Designing a nanobody against a Pseudomonas DUF971 protein

How does one binding surface satisfy greasy side chains, tyrosine hydroxyls and charges of both signs, all within a small area? That is the problem posed by this site on a DUF971 domain-containing protein from Pseudomonas.

The target sequence is: MLASTSCTPLKVLTPRLADRLRVFNQCARTLQQMGVRLLRIEPMENSLTIEPAAGFKIVGTQPVTGYQRHPSAGSTRYVVQFQGVTLEWREPISATRPEDWAHSTVH

The starting nanobody is: QVQLQESGGGLVQPGGSLRLSCAASGFTFSDYDMYWVRQAPEKGLEWVSVISQDTGFAYYADSVKGRFTVSRDNAKNTLYLQMNSLKPEDAAQYYCAKYRGVESESGGSVRGQGTQVTVSS

Structure prediction before any mutation:
Amino acid sequence: MLASTSCTPLKVLTPRLADRLRVFNQCARTLQQMGVRLLRIEPMENSLTIEPAAGFKIVGTQPVTGYQRHPSAGSTRYVVQFQGVTLEWREPISATRPEDWAHSTVH
Amino acid sequence: QVQLQESGGGLVQPGGSLRLSCAASGFTFSDYDMYWVRQAPEKGLEWVSVISQDTGFAYYADSVKGRFTVSRDNAKNTLYLQMNSLKPEDAAQYYCAKYRGVESESGGSVRGQGTQVTVSS
């Protein structure tokens, strides 16, 4: 069972879309009050992109659901549901970490 | 059966150091981001640190940044937290945790029973 495909967010603000955007805006405001920087704000996708440290902090301390890891060629994308909104963040793949530490060596 | 056992807590003076360990079993340790969280009396759960699976990169709460170091040894299925320059506000029950992934039996995280850190002058 899926939601109707007739929802057309671009041109018409239906009562259901208005309610979803209210929830979205409230979540964004809550995150900003927590000091979380919003890197990308995508209300029509019901999605907010945040810094990795903020994402891991939210997972560790807040009621979230749907924690997912999606590895890819250059990064790992993390996704959770928080207050009815999709939060995501991206972490670089570990192949770059040994290089970083090698440059910080002091002999 | 997923099990996490924290150890290494104790009583220290302000400015002192402790190293916490978390022994993990019942899952493929290297497949998970591992978390340290803490809870002081009459306070909610506070995130301390995470060490990511893929990169070994660590992330810290602002309150502990520069004083605490998280690390992991995947060969020993063990998570560590090195705590230096301890302050009275660091006194808490410390837990290691993993969050349930696609193999989740239920939502939320899995924690051990914790280890107590007490900082007193």
């Amino acid at each position: 069972m899926l939601a109707s495909t007739s929802c057309t967010p671009l041109k018409v603000l239906t009562p259901r879309l208005a309610d979803r955007l209210r929830v979205f805006n409230q979540c964004a405001r809550t995150l900003q009050q927590m000091g979380v920087r919003l890197l990308r704000i995508e209300p029509m996708e019901n999605s907010l992109t945040i810094e990795p440290a903020a994402g891991f902090k939210i997972v560790g301390t807040q009621p979230v659901t749907g924690y997912q890891r999606h590895p890819s060629a250059g990064s790992t994308r993390y996704v959770v549901q928080f207050q009815g909104v999709t939060l995501e963040w991206r972490e670089p793949i570990s192949a770059t970490r040994p290089e970083d530490w090698a440059h910080s060596t002091v002999h | 059966q997923v099990q996490l056992q924290e150890s290494g807590g104790g009583l220290v003076q302000p400015g002192g150091s402790l190293r916490l360990s978390c022994a993990a079993s019942g899952f493929t340790f290297s497949d998970y981001d591992m978390y340290w969280v803490r809870q002081a009396p009459e306070k909610g759960l506070e995130w301390v640190s995470v060490i990511s699976q893929d990169t070994g990169f660590a992330y810290y709460a602002d309150s502990v940044k520069g004083r605490f170091t998280v690390s992991r040894d995947n060969a020993k299925n063990t998570l560590y937290l090195q705590m230096n320059s301890l302050k009275p506000e660091d006194a808490a029950q410390y837990y290691c945790a993993k969050y349930r992934g696609v193999e989740s039996e239920s939502g939320g995280s899995v924690r051990g029973q914790g280890t107590q850190v007490t900082v007193s002058s």

Numbering runs sequentially along each chain, not by an antibody scheme. All structures and effects here come from computation, not from experiment.

The target offers a helix bearing F56, V59 and G60, a loop bearing Y67, and strands bearing R69, Y78 and E91. Every substitution is in the nanobody, and each mutant is built on and compared with the current lead, initially the starting design.

1. We begin with Y35R/Y59E. In CDR1, Y35 lies against target F56, V59 and G60 and hydrogen-bonds to Y67; in CDR2, Y59 covers target P52, A53 and F56. Predicted affinity falls sharply. No reliable binding geometry emerges, perhaps because charges replace rings over a largely nonpolar surface.

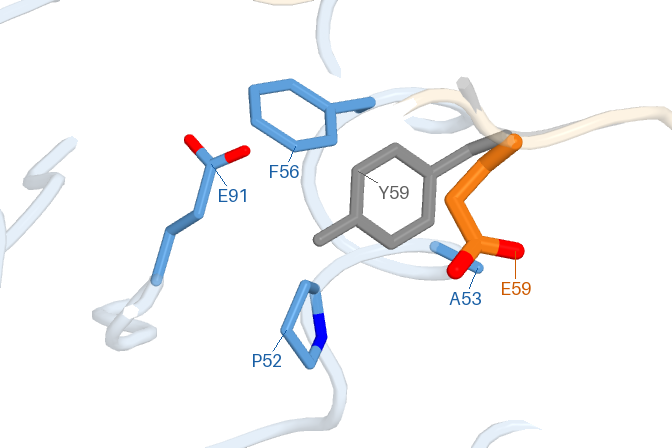
Y59E in the earlier pose near target P52, A53, F56 and E91, with the old side chain gray, the new one orange and target residues blue. In every panel, a dashed line is a polar contact in that particular model; the text goes by what most predictions agree on, which may be fewer bonds.

2. V50L/F57P changes CDR2, where V50 rests on target F56 and F57 grazes target E91. The result is a large fall in predicted affinity, with no trustworthy placement. Leucine may crowd the target ring, or proline may distort the nanobody's backbone.

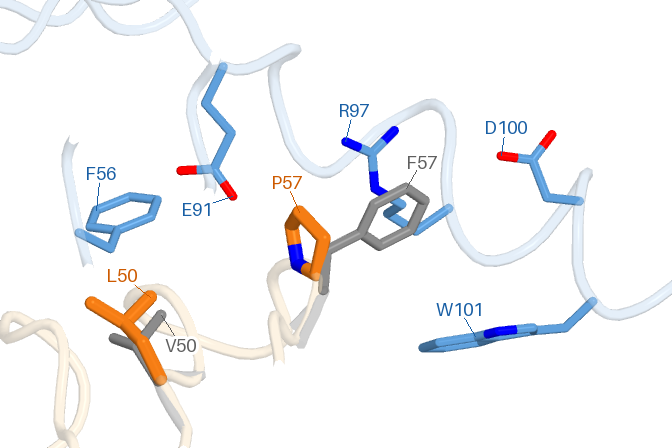
V50L/F57P in the earlier pose, near target F56 and E91.

3. Next comes D33L/Q53Y. In CDR1, D33 hydrogen-bonds to target Y67 and Y78, while Q53 in CDR2 bonds to target R69. Predicted affinity falls, and the pose is uncertain. Leucine cannot accept hydrogen bonds from tyrosine hydroxyls, which may be part of the cost.

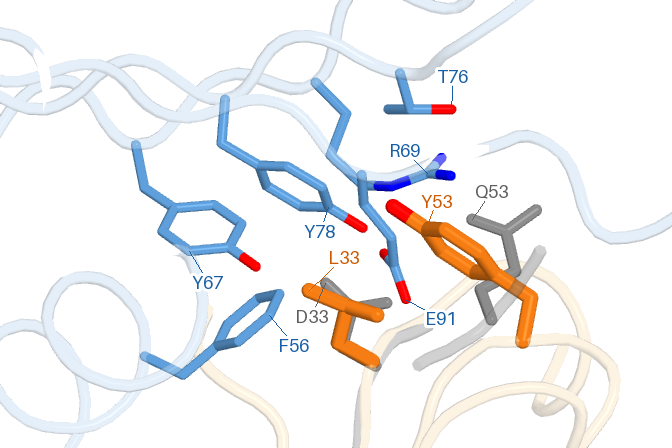
D33L/Q53Y in the earlier pose, near target Y67, R69 and Y78.

4. Y99P/V102K takes us to CDR3. Y99 sits against target V59, V64 and Y67, and V102 has no lasting contact. Predicted affinity rises sharply, making this the current lead. P99 rests on target Y67, which K102 just brushes. The nanobody shifts, bringing D33 against target Y67 and F57 against target F56 and Y78. A compact proline may let the neighboring loops settle closer, though lysine's share cannot be separated.

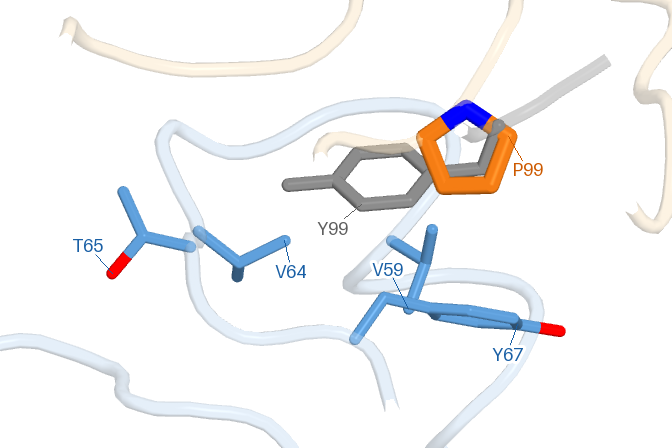
Y99P beside target V59, V64, T65 and Y67.

5. In F57W/G108A, the original phenylalanine contacts target F56, Y78 and E91, and the CDR3 glycine skims target P63 and V64. Here predicted affinity falls. W57 keeps only the E91 contact. Although Q53 gains a hydrogen bond to target R69, D33 loses its bond to target Y78, and R100 its backbone bond to target Y67. Added bulk at either position may disturb the fit.

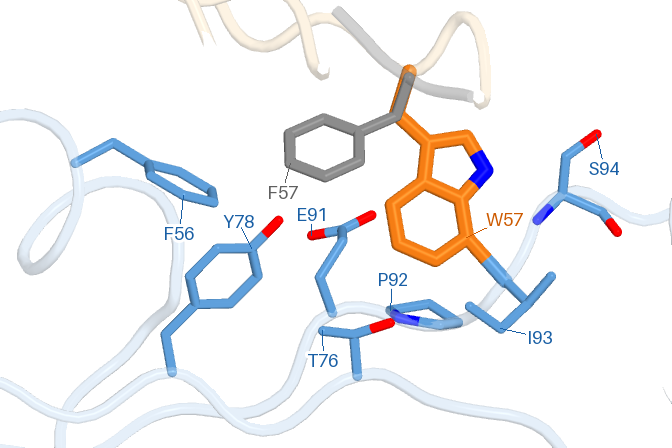
F57W near target F56, Y78 and E91.

6. Consider D33E/A58D. D33 now forms a salt bridge with target R69 besides bonding to both tyrosines; A58 in CDR2 has no regular partner. Predicted affinity falls steeply, leaving no dependable pose. Glutamate keeps the charge, so its extra length may matter, or the new acid at 58 may be responsible.

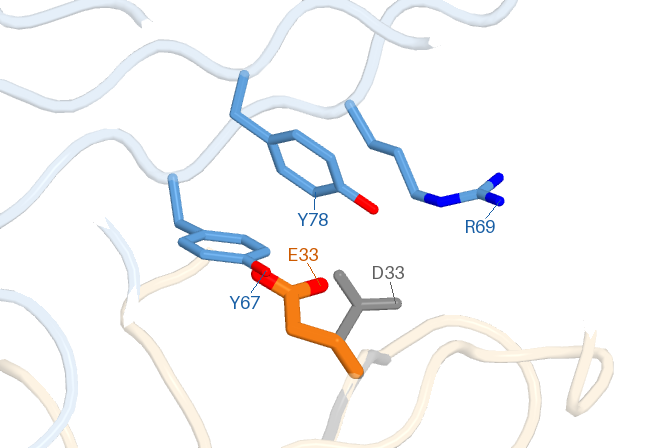
D33E in the earlier pose, beside target Y67, R69 and Y78.

7. D33S/F57R/R100F spans all three CDRs. D33 links target Y67, R69 and Y78, F57 meets target F56, Y78 and E91, and R100 pairs backbones with target Y67. There is a large fall in predicted affinity, and the complex cannot be placed reliably. Serine lacks aspartate's charge and reach, one possible cause among three substitutions.

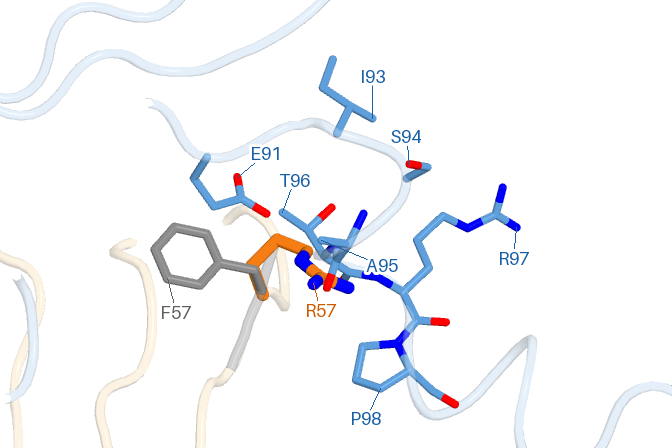
F57R in the earlier pose, near target E91, I93 and S94.

8. D33R/Y35V replaces two hydrogen-bond partners of target Y67, with Y35 also covering the helix. Predicted affinity falls far below the current lead's. No credible pose results. Arginine would plausibly repel target R69, while valine offers neither a ring nor a hydroxyl.

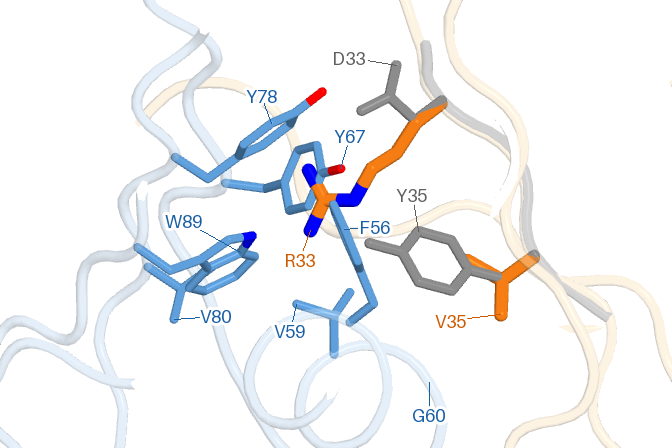
D33R/Y35V in the earlier pose, near target F56, V59, Y67 and Y78.

9. Now take V50M/Y59E/P99L. V50 touches target F56, Y59 lies along target P52, F56 and E91, and P99 meets target Y67. The mutant's predicted affinity falls heavily, and its geometry is unresolved. Glutamate may be unwelcome near target E91, and the other two replacements may crowd the interface.

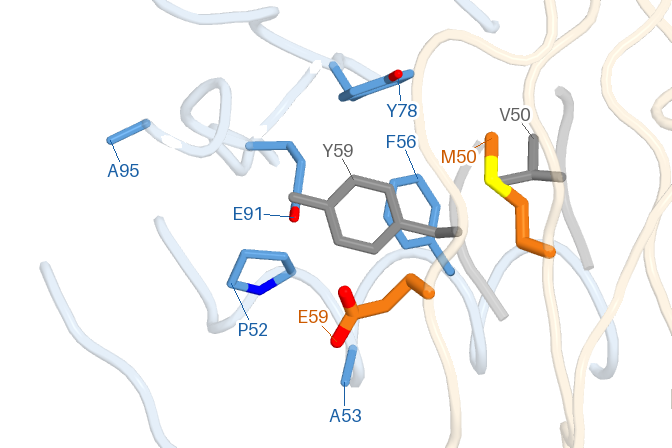
V50M/Y59E near target P52, F56, Y78 and E91.

10. F57V/Y59E/S109T alters two rings that contact target F56 and E91, plus a CDR3 serine that hydrogen-bonds to the backbone of target V59. Predicted affinity falls sharply, without a convincing pose. Every mutant containing Y59E has fared this way, which casts suspicion on it without isolating it.

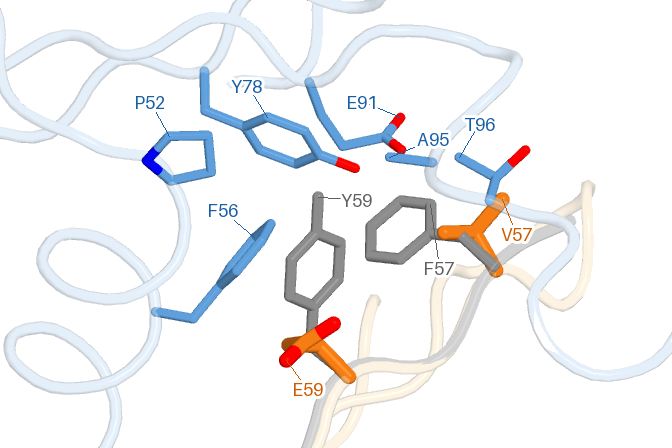
F57V/Y59E in the earlier pose, near target P52, F56, Y78 and E91.

11. D33Y/G56D changes the aspartate joining target Y67, R69 and Y78, and a CDR2 glycine with no stable contact. We see predicted affinity fall. The nanobody adopts a different pose, with Y33 against target M44 and hydrogen-bonded to E45, and D56 grazing target K11. The original polar cluster may not accommodate a ring.

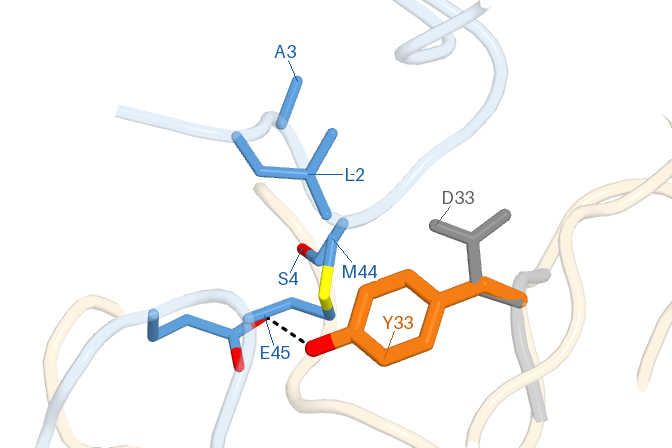
D33Y near target M44 and E45, with the earlier nanobody laid onto the mutant's pose.

12. In Y35E/G108K, the outgoing tyrosine bridges the target helix and Y67, while the glycine lightly touches target P63 and V64. Predicted affinity falls by a wide margin. With no reliable pose, we can only infer that glutamate is a poor cover for target F56 and V59; lysine may also contribute.

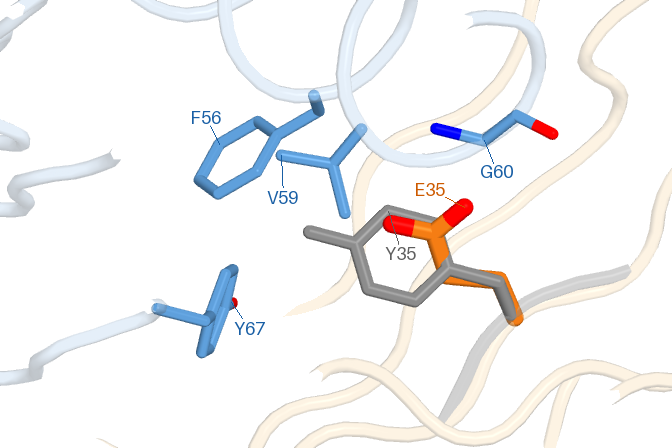
Y35E in the earlier pose, beside target F56, V59, G60 and Y67.

13. Y32N/F57R/S109L follows. Y32 in CDR1 has no persistent contact, F57 leans on target F56, Y78 and E91, and S109 bonds to the backbone of target V59. Predicted affinity rises, and all three substitutions join the current lead. L109 lies against target V59 and G60, R57 brushes target E91, P92 and S94, and N32 stays unengaged. As the pose shifts, S52 and Q53 gain hydrogen bonds to target E91 and R69 respectively, D33 moves its packing from target Y67 to Y78, and R100 loses its backbone bond. Leucine's nonpolar contact and the new bonds may outweigh the losses. Evidently R57, also present in mutant 7, can be tolerated.

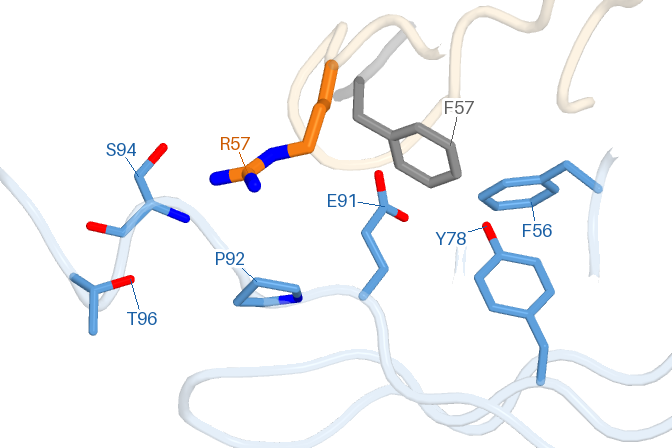
F57R near target F56, Y78, E91, P92 and S94.

14. With D54K/L109S, we change a CDR2 aspartate that salt-bridges target R69 and hydrogen-bonds to T76, along with the leucine on target V59 and G60. Predicted affinity falls steeply. The pose is different, and neither new residue holds a contact. Repulsion between lysine and target R69, lost helix packing, or both could explain this.

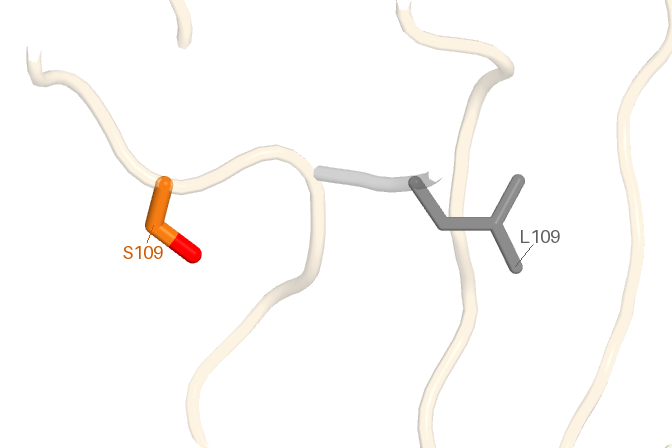
L109S, with the earlier nanobody laid onto the mutant's pose.

15. Q53A/D54S changes two partners of target R69: Q53 hydrogen-bonds to it, and D54 salt-bridges it while bonding to target T76. Predicted affinity rises, so this becomes the current lead. S54 hydrogen-bonds to both target residues, while A53 only grazes R69. The backbone of D31 now bonds to target R69, and target E91 gains packing from T55 and a salt bridge from R57. W47 and L109 give up some helix contact. Smaller side chains may let CDR2 settle better against the strands.

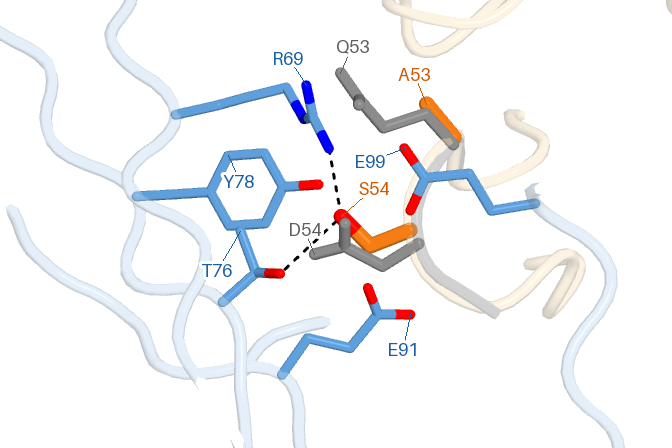
Q53A/D54S near target R69, T76 and E91, with the earlier nanobody laid onto the mutant's pose.

16. D33F/K102P replaces the aspartate bonded to target Y67, R69 and Y78, and a lysine skimming target Y67 and Q68. A large fall in predicted affinity follows. In a shifted pose, F33 nestles against target F56, Y67 and Y78, and Y35 bonds to the backbone of target F56, but D31 loses target R69. Aromatic packing seems not to repay the lost polar bonds, although P102, which holds no contact, may also reshape CDR3.

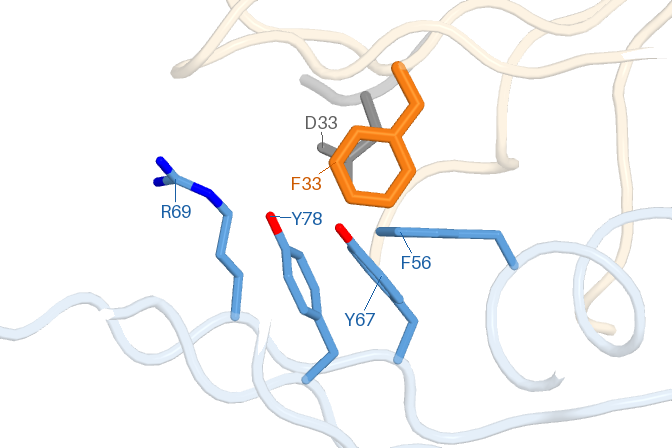
D33F among target F56, Y67, R69 and Y78.

17. D31W/S54I involves CDR1's D31, whose backbone bonds to target R69, and S54, which bonds to target R69 and T76. Predicted affinity falls greatly, and no pose is dependable. Isoleucine has no hydroxyl to offer, and either bulky residue may crowd the target arginine.

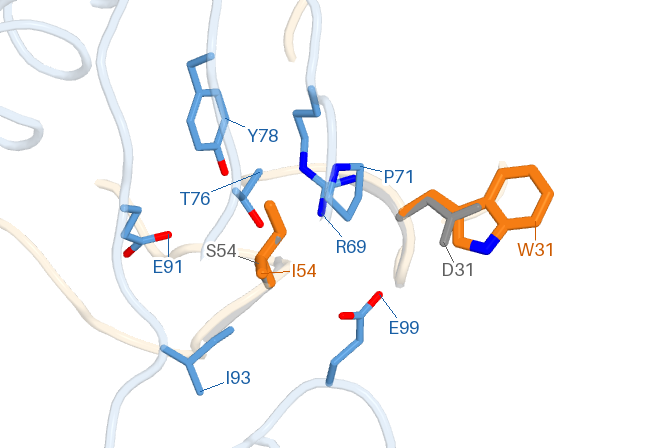
D31W/S54I in the earlier pose, near target R69, P71 and T76.

The best design overall is mutant 15, which carries Y32N/Q53A/D54S/F57R/Y99P/V102K/S109L. Its predicted affinity is far above that of the start, and its interface is modelled with confidence.

Its sequence is: QVQLQESGGGLVQPGGSLRLSCAASGFTFSDNDMYWVRQAPEKGLEWVSVISASTGRAYYADSVKGRFTVSRDNAKNTLYLQMNSLKPEDAAQYYCAKPRGKESESGGLVRGQGTQVTVSS

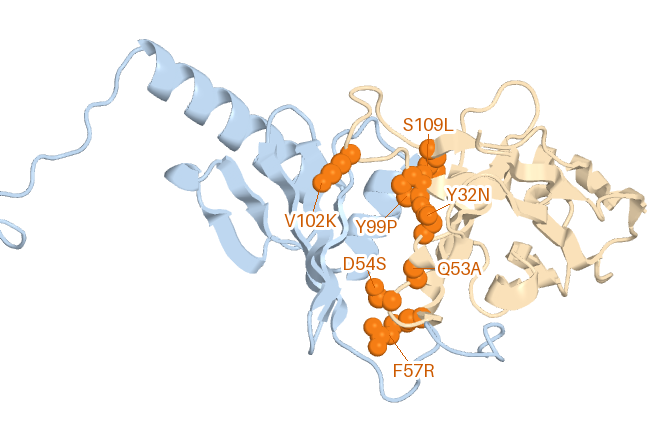
The whole final complex, with the target pale blue, the nanobody pale orange and side chains that differ from the start as orange spheres.

So what does this target want? Substitutions always come in groups here, so preferences at single positions remain inferences. At the center, the predictions favor a short acid, nanobody D33, joining target Y67, R69 and Y78. Over the target helix they favor aromatic and nonpolar cover from Y35, W47, V50 and Y59, with a compact P99 against target Y67. Along the strands they favor small hydroxyl side chains, with S54 meeting target R69 and T76, and S52 and T55 meeting target E91, which also pairs with R57. They disfavor replacing D33, putting charges at nanobody positions 35 or 59, and bringing bulky or positive side chains up to target R69.